Side-chain changes in an antibody Fv modelled against a short-chain dehydrogenase

The target is a short-chain dehydrogenase from Hypocreales, and the sequence used may be just one domain of it. The site consists mainly of a helix bearing both hydrophobic and charged side chains, and the loop that follows it. All structures and outcomes here are computed by structure prediction, not measured, and real binding may differ.

Target sequence: MPGISPIVLILGAGPKVGLPTAKAFASRGYKVAVAARSLNEADSTDSQLNIKSDFANPDDVVNAFVKVKRELGIPSVVIYNGMS

Starting design: VH: EVQLVESGGGLVQPGGSLRLSCAASGFTFDIYESHWVRQAPGKGLEWVASITTYPILPSYADSVKGRFTISADTSKNTAYLQMNSLRAEDTAVYYCARTEYDSDGKPLGGLQYWGQGTLVTVSS VL: DIQMTQSPSSLSASVGDRVTITCRASQSIGSDLAWYQQKPGKAPKLLIYSASSLQSGVPSRFSGSRSGTDFTLTISSLQPEDFATYYCQQYELFPYTFGQGTKVEIK

Predicted structure:
Amino acid sequence: MPGISPIVLILGAGPKVGLPTAKAFASRGYKVAVAARSLNEADSTDSQLNIKSDFANPDDVVNAFVKVKRELGIPSVVIYNGMS
Amino acid sequence: EVQLVESGGGLVQPGGSLRLSCAASGFTFDIYESHWVRQAPGKGLEWVASITTYPILPSYADSVKGRFTISADTSKNTAYLQMNSLRAEDTAVYYCARTEYDSDGKPLGGLQYWGQGTLVTVSS
Amino acid sequence: DIQMTQSPSSLSASVGDRVTITCRASQSIGSDLAWYQQKPGKAPKLLIYSASSLQSGVPSRFSGSRSGTDFTLTISSLQPEDFATYYCQQYELFPYTFGQGTKVEIK
Repeated sequence: MPGISPIVLILGAGPKVGLPTAKAFASRGYKVAVAARSLNEADSTDSQLNIKSDFANPDDVVNAFVKVKRELGIPSVVIYNGMS
Repeated sequence: EVQLVESGGGLVQPGGSLRLSCAASGFTFDIYESHWVRQAPGKGLEWVASITTYPILPSYADSVKGRFTISADTSKNTAYLQMNSLRAEDTAVYYCARTEYDSDGKPLGGLQYWGQGTLVTVSS
Repeated sequence: DIQMTQSPSSLSASVGDRVTITCRASQSIGSDLAWYQQKPGKAPKLLIYSASSLQSGVPSRFSGSRSGTDFTLTISSLQPEDFATYYCQQYELFPYTFGQGTKVEIK
């Protein structure tokens, strides 16, 4: 309904898959949010929002989406990298 | 004109069930958060449950987890609270409320719209 | 869970008084704090969102401020219609939580 927003939310952001995926989307002009257990939220930049999340907790899932909406807007792409 | 109207409250015995509805009208945007907030007689406000849209995700207060289920039918602009295994401490006025979103799809924050409340009494 | 501690529990004031109500969060919530007014038998009404943003239709005598995890609602000149109970609420993280309320009564 709003116009296409170039926002991607990446659930699970490890150095092998999640973070390279974040970089690839950023290079294509997306605003990027990443959510994972080991992120430092203070390391967020203008090009990448970091959300500390433990997806064993269902509230952390809903809180990640709400934070993305609050800070960036509705994501048009959501990537679920599998989390342990 | 924006309205939220609760229905489905009443008197029920402990262990019983009720289904509350929150019918919304005057909203033109299907991205929102619906909330249920209750207030026991003479007491303060207690958040009970919320459901987002895009995606549809619920969250619950610990006091109701496993007993209450929130859902939304976005095509009917209606949210529901299914309350099972009711207890005396669930007696309250139940308000539905909504968080407004701006034209960029971002929530304004807080609960902008409230219904009138519906009374649920759980008593033997 | 984030606890919201509101003070005072009640206060007595006269029309024209400046009234302040405080709310403290048990951890950082940024500015994700709302203030509500509730009159007996009525639903709560949003006054302030984002700690300091005035909701549409709310008189300018109401204001909110933040210092760290301490939040303040101020009524600059109390009016007869302002005698009510006031609640703060955090919406930074689910589960959302309310303060216990502050009743503002006629002196």

The binder is an antibody Fv, with heavy-chain residues marked HC and light-chain residues LC. Numbering is sequential along each chain and follows no antibody scheme. In the starting model, CDR-H2 lies against target Val62, Phe65 and Lys69, while CDR-H1 reaches target Ile74. CDR-H3 covers the end of the helix, and the light chain meets target Val62, Asn63 and Arg70. Each variant is made from and compared with the parent, the best design up to that point.

Variant 1. LC Phe94, in CDR-L3, is changed to Leu. The phenylalanine rests against target Val62 and Asn63 and has a backbone hydrogen bond with Asn63. The change is predicted to be severely damaging. No reliable model of the complex emerges, so the leucine's contacts are unknown. Leucine is also hydrophobic, which suggests that this part of the helix needs the size or flat face of the ring.

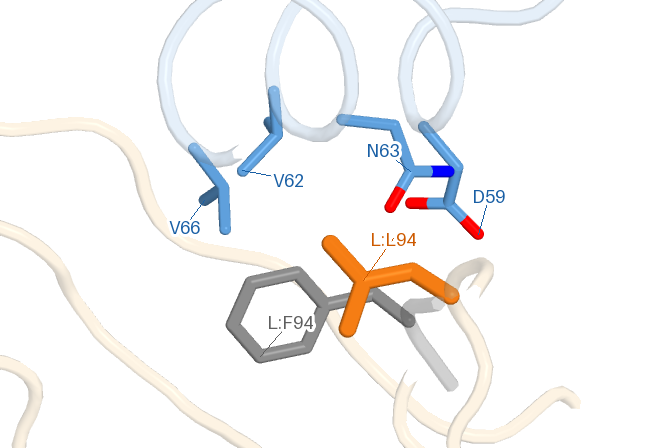
LC Phe94 to Leu near target Val62, Asn63 and Val66, with the old side chain in gray, the new one in orange and target residues in blue. Only one of the repeated predictions is pictured each time, with dashes for its possible hydrogen bonds; a bond that most other predictions lack is treated as absent in the text.

Variant 2. Two changes are combined, HC Leu57 to Tyr in CDR-H2 and HC Ser103 to Tyr in CDR-H3. The leucine lies on target Val62 and Phe65, whereas the serine makes no consistent contact. The pair comes out far behind in the prediction, and the binder cannot be placed with confidence. A bulky, polar-tipped ring may fit poorly on the leucine's hydrophobic patch, although either change could be responsible.

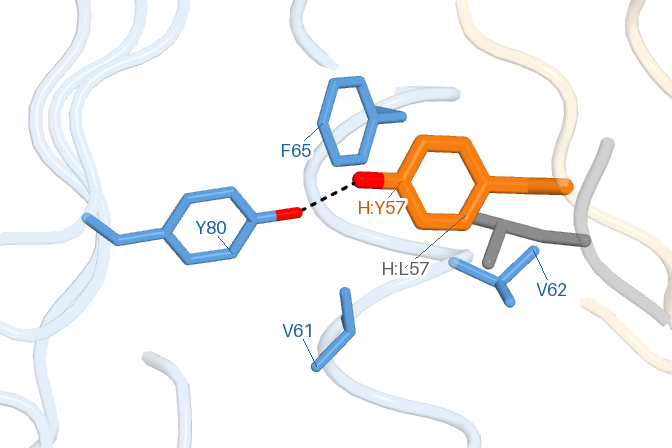
HC Leu57 to Tyr, shown with target Val61, Val62 and Phe65.

Variant 3. HC Thr53, which has a backbone hydrogen bond with target Lys69, becomes Tyr. This is expected to hurt. The tyrosine keeps the bond, but neighbouring HC Tyr54 loses its own to Lys69. Farther away, LC Glu92 forms a salt bridge with target Lys67 and approaches the like charge of target Glu41. The new ring gains no contact itself, and may instead disturb how CDR-H2 sits.

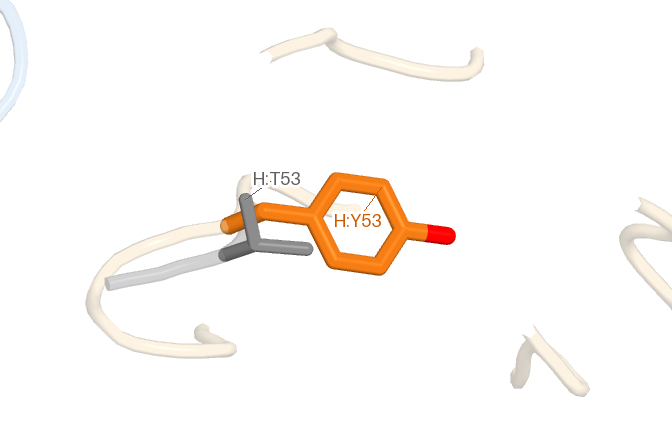
HC Thr53 to Tyr, with no target residue near enough to be drawn.

Variant 4. LC Glu92 is replaced by Gln. In the parent, this CDR-L3 glutamate forms a salt bridge with target Arg70. The replacement is expected to reduce affinity sharply, and it leaves the binding arrangement uncertain. Glutamine has almost the same shape but no charge, so the result points to a need for negative charge beside this basic stretch of the helix.

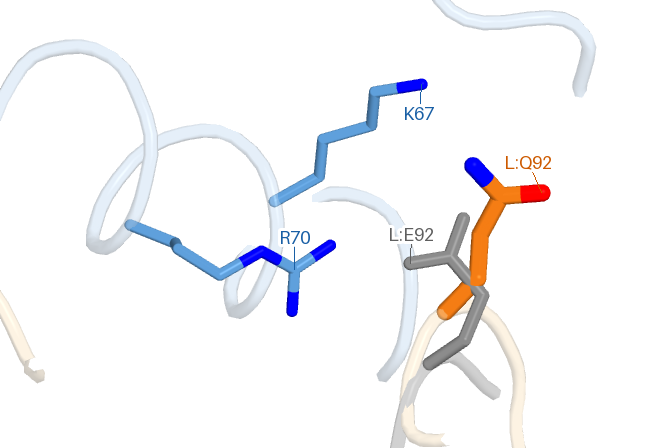
LC Glu92 to Gln beside target Lys67 and Arg70.

Variant 5. HC Leu57 is changed to Gly, removing the side chain that covers target Val62 and Phe65. The variant falls far behind the parent in the prediction and yields no dependable complex. Glycine has nothing to bury against the patch and makes the backbone more flexible, and either effect could loosen the hold of CDR-H2.

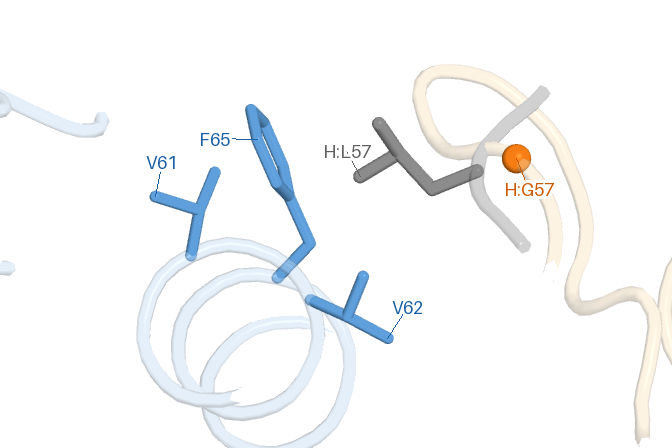
HC Leu57 to Gly, with target Val61, Val62 and Phe65.

Variant 6. In CDR-H3, HC Pro107 becomes Ser. The proline sits against target Lys69 and Arg70. The change is predicted to be advantageous, and this variant becomes the parent. The serine's main chain hydrogen bonds to that of target Lys69. HC Glu33 now contacts target Val66, and HC Lys106 contacts target Glu71, although LC Asp32 also comes near that acidic residue. Exchanging the rigid proline ring for a small residue probably lets the loop settle more closely on the end of the helix.

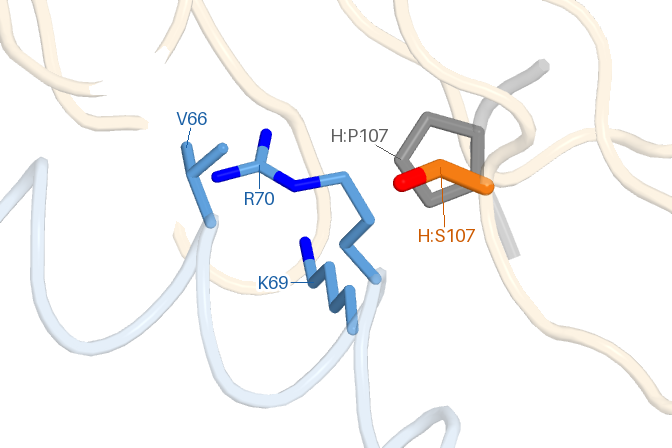
HC Pro107 to Ser, shown with target Val66, Lys69 and Arg70.

Variant 7. LC Glu92 is changed to Pro. In the current parent, the glutamate pairs with target Lys67 and lies near target Glu41. Proline is expected to hurt badly. It lies against target Val66 and Arg70, and LC Leu93 also reaches Val66, but the salt bridge is gone. HC Glu33 loses Val66, and HC Lys106 loses target Glu71 and Leu72. As with glutamine, the missing charge is a likely cause, perhaps compounded by proline's restriction of the backbone.

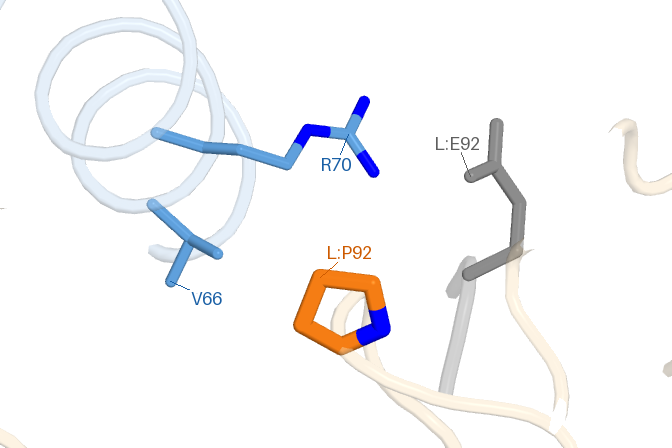
LC Glu92 to Pro near target Val66 and Arg70, with the old binder superimposed on the new pose.

Variant 8. HC Lys106, which lies along target Glu71 and Leu72, is replaced by Asn. The prediction puts this variant far behind, with no trustworthy placement of the binder. Lysine offers a long hydrocarbon stem for packing and a positive tip that suits a nearby glutamate. Asparagine is short and neutral, so it probably cannot fill either role.

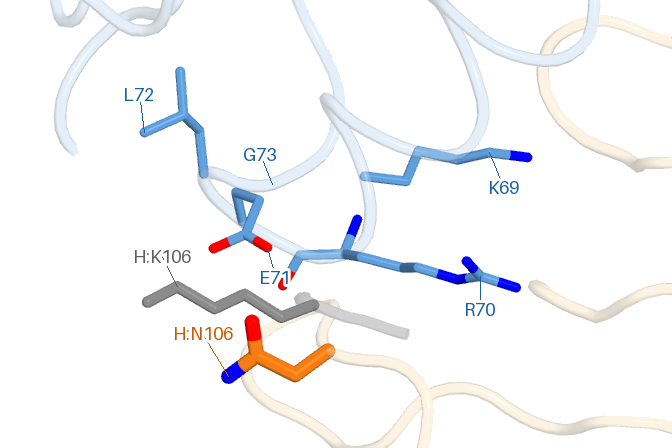
HC Lys106 to Asn beside target Arg70, Glu71, Leu72 and Gly73.

Variant 9. HC Leu57, on target Val62 and Phe65, is changed to Met. This is expected to reduce affinity. Methionine touches both residues, and LC Asp32 even moves away from the like charge of target Glu71, so the contacts do not explain the loss. One possibility is that the flexible, unbranched chain fits less snugly than leucine.

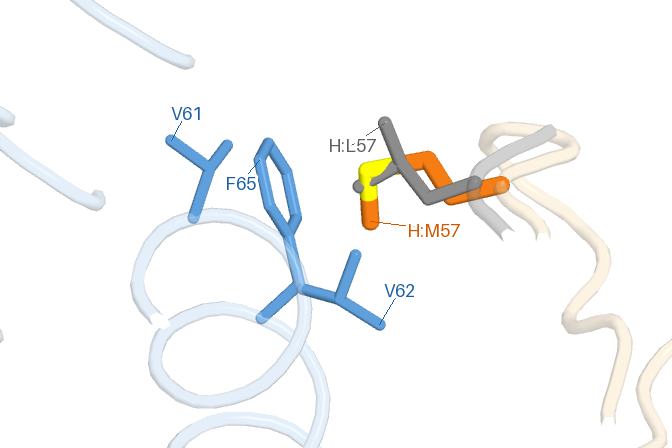
HC Leu57 to Met, with target Val61, Val62 and Phe65.

Variant 10. LC Tyr91 becomes Phe, losing its hydroxyl group. The tyrosine lies against target Arg70 and has a backbone hydrogen bond with it. The change is predicted to be damaging. Both interactions nevertheless persist, while LC Phe94 gains contact with target Val66 and LC Tyr96 hydrogen bonds to Arg70. The hydroxyl appears to matter, for a reason the target contacts do not reveal.

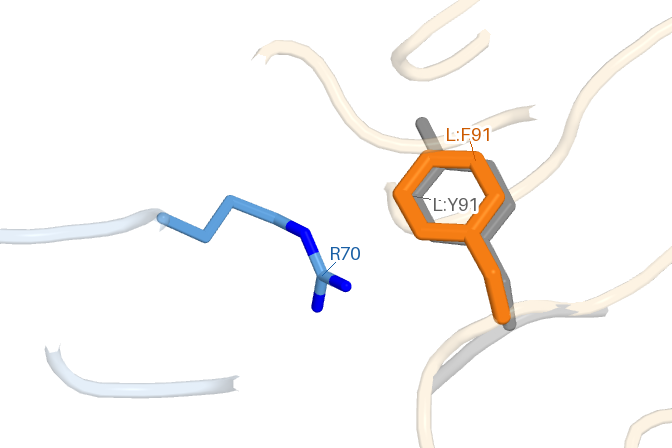
LC Tyr91 to Phe next to target Arg70.

Variant 11. Threonine replaces HC Leu57, whose side chain spans target Val62 and Phe65. The variant comes out behind in the prediction. Threonine still touches Val62 but no longer reaches Phe65, and is probably too short and polar for the patch. Taken together, the changes at this position suggest a preference for leucine's particular length and branching.

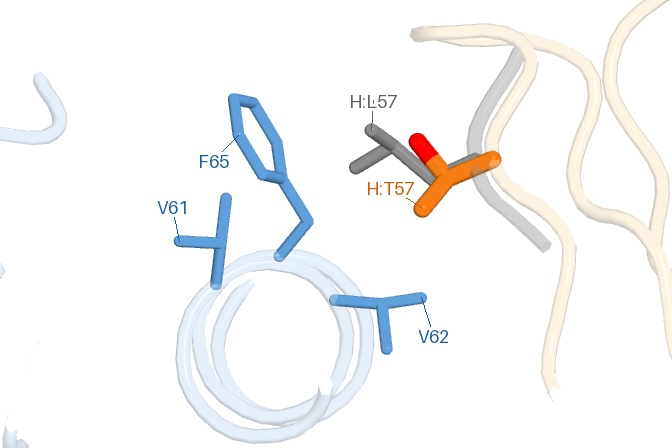
HC Leu57 to Thr, with target Val61, Val62 and Phe65.

Variant 12. HC Tyr54, in CDR-H2, is changed to Val. In the parent it has a backbone hydrogen bond with target Lys69 and rests on target Ile74. Valine is expected to reduce affinity substantially. The hydrogen bond survives, but the contact with Ile74 does not. The ring's reach to the hydrophobic loop beyond the helix therefore seems to be an important part of its contribution.

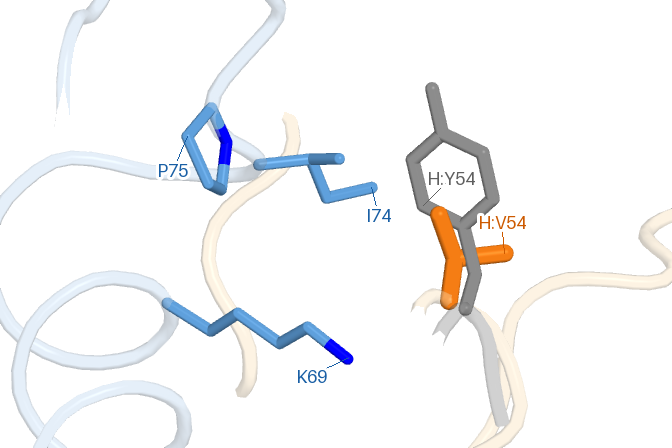
HC Tyr54 to Val near target Lys69, Ile74 and Pro75.

Variant 13. In CDR-H1, HC Ile31 becomes Glu. The isoleucine is in contact with target Ile74. The change is expected to hurt. Glutamate still touches Ile74, and LC Asp32 is no longer close to target Glu71. The likely cost lies in the nature of the contact, since a carboxylate prefers water and is a poor partner for a hydrophobic side chain.

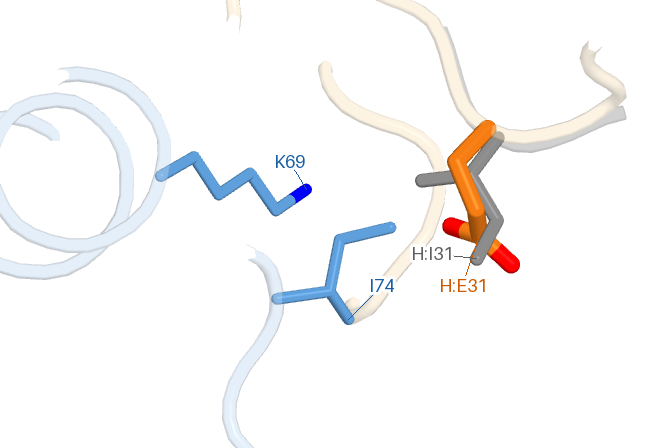
HC Ile31 to Glu, shown with target Lys69 and Ile74.

Variant 14. HC Tyr101 to Ser and HC Ser107 to Tyr are made together in CDR-H3. The original tyrosine only grazes target Lys69, while the original serine has a main-chain hydrogen bond with it. The combination is predicted to be damaging. HC Ser101 makes no stable contact, and HC Tyr107 lies on target Arg70 without the bond to Lys69. HC Tyr54 also loses its bond to Lys69. A large ring at position 107 may displace the loops, but the two changes cannot be judged separately.

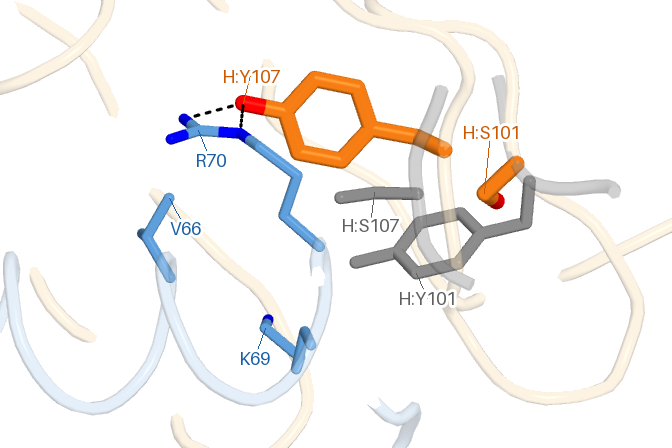
HC Ser107 to Tyr and HC Tyr101 to Ser, with target Val66, Lys69 and Arg70.

Variant 15. HC Gly105 and LC Leu93 are both changed to Arg. The glycine only brushes target Lys69, Gly73 and Ile74, and the leucine rests on target Asn63. Together the changes are expected to enhance affinity, and both pass into the new parent. HC Arg105 lies against Ile74, and LC Arg93 forms a salt bridge with target Asp60, although it also approaches the positive charge of target Lys67. HC Tyr101 gains packing with Lys69 and LC Glu92 with Lys67, while HC Glu33 loses target Val66. The new charge pair and the added coverage of Ile74 are both plausible reasons, and neither arginine is tested alone.

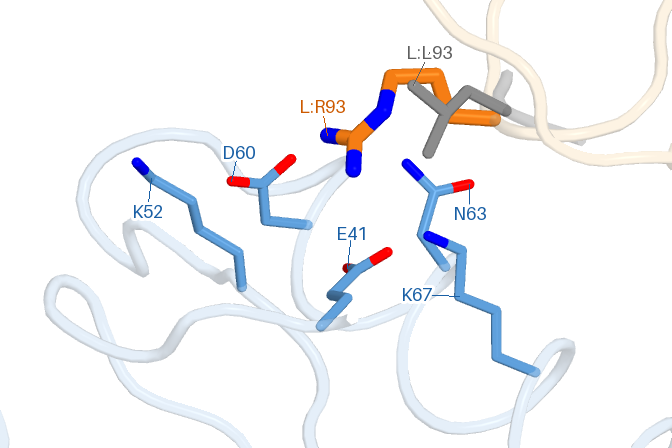
LC Leu93 to Arg among target Glu41, Asp60, Asn63 and Lys67.

Variant 16. HC Thr52, in CDR-H2, is replaced by Ile. The threonine makes only marginal contact with target Val62, Val66 and Lys69. This variant comes out ahead in the prediction and becomes the parent. Isoleucine packs against both valines, and HC Glu33 regains Val66, while the packing just gained by HC Tyr101 and LC Glu92 is lost. Isoleucine keeps threonine's branching but is larger and nonpolar, so it probably fills the space over the hydrophobic face of the helix better.

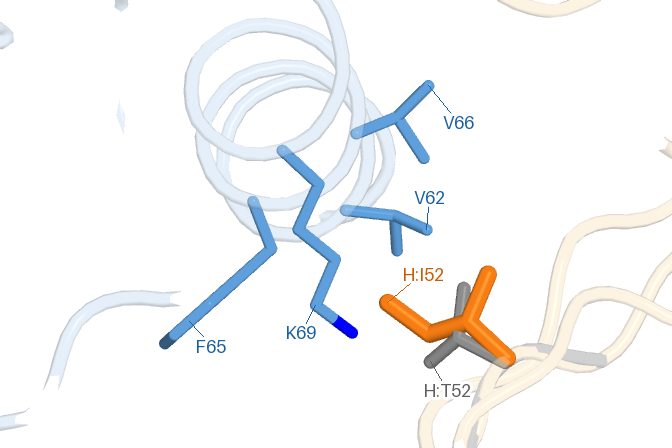
HC Thr52 to Ile, with target Val62, Phe65, Val66 and Lys69.

Variant 17. HC Tyr101 to Trp is combined with HC Ser107 to Asp. In the parent, the tyrosine lightly touches target Lys69 and the serine bonds to its main chain. The pair is predicted to be tolerated, with no clear gain or loss, and the parent is kept. HC Trp101 and HC Tyr54 pack against Lys69, and LC Tyr96 hydrogen bonds to target Arg70. However, HC Asp107 only skims Lys69 and Arg70, and HC Thr53 loses its bond to Lys69. HC Phe29 also leaves target Ile74, and HC Glu33 leaves target Val66. The gains and losses may simply offset each other.

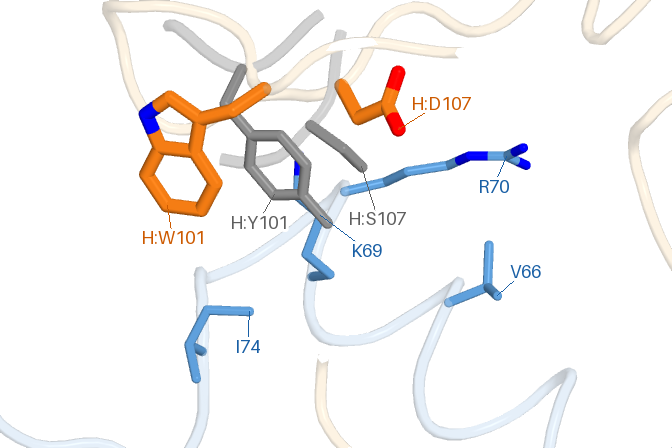
HC Tyr101 to Trp and HC Ser107 to Asp, with target Val66, Lys69, Arg70 and Ile74.

The best design overall is variant 16, which carries HC Thr52 to Ile, HC Gly105 to Arg, HC Pro107 to Ser and LC Leu93 to Arg. It comes out far ahead of the starting design in the prediction, and its interface is modelled with confidence.

Final design: VH: EVQLVESGGGLVQPGGSLRLSCAASGFTFDIYESHWVRQAPGKGLEWVASIITYPILPSYADSVKGRFTISADTSKNTAYLQMNSLRAEDTAVYYCARTEYDSDRKSLGGLQYWGQGTLVTVSS VL: DIQMTQSPSSLSASVGDRVTITCRASQSIGSDLAWYQQKPGKAPKLLIYSASSLQSGVPSRFSGSRSGTDFTLTISSLQPEDFATYYCQQYERFPYTFGQGTKVEIK

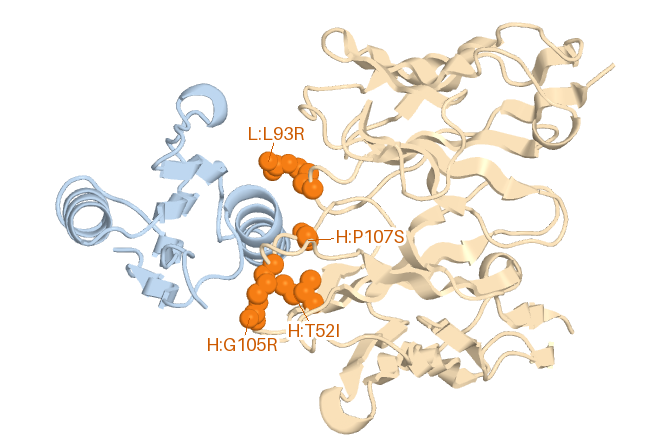
The whole final complex, with the target in pale blue, the binder in pale orange and side chains that differ from the start as orange spheres.

On the nonpolar parts of this target, the predictions favor closely fitted hydrophobic side chains. HC Ile52 and HC Leu57 cover target Val62, Phe65 and Val66, and LC Phe94 adds an aromatic ring over target Val62 and Asn63. Target Ile74 is best met by a nonpolar residue at HC 31 and the long reach of tyrosine at HC 54. At the end of the helix, target Lys69 takes backbone hydrogen bonds from HC Thr53, HC Tyr54 and HC Ser107, with serine preferred to proline at the last position.

Around this core, the predictions favor complementary charges. LC Glu92 pairs with target Lys67 and LC Asp32 with target Arg70, which also lies against LC Tyr91. The long, basic HC Lys106 runs along target Glu71 and Leu72 and hydrogen bonds to the backbone of Glu71. LC Arg93 bridges to target Glu41 and Asp60 in the final model, though its benefit is seen only together with HC Arg105.

The changes to avoid, on these predictions, are removing the charge at LC 92 or HC 106, replacing the ring at LC 94 or HC 54 with a smaller aliphatic group, adding a bulky ring at HC 53 and placing an acid at HC 31. Even the conservative changes HC Leu57 to Met and LC Tyr91 to Phe are disfavored, so keeping the same contacts does not guarantee the same predicted affinity.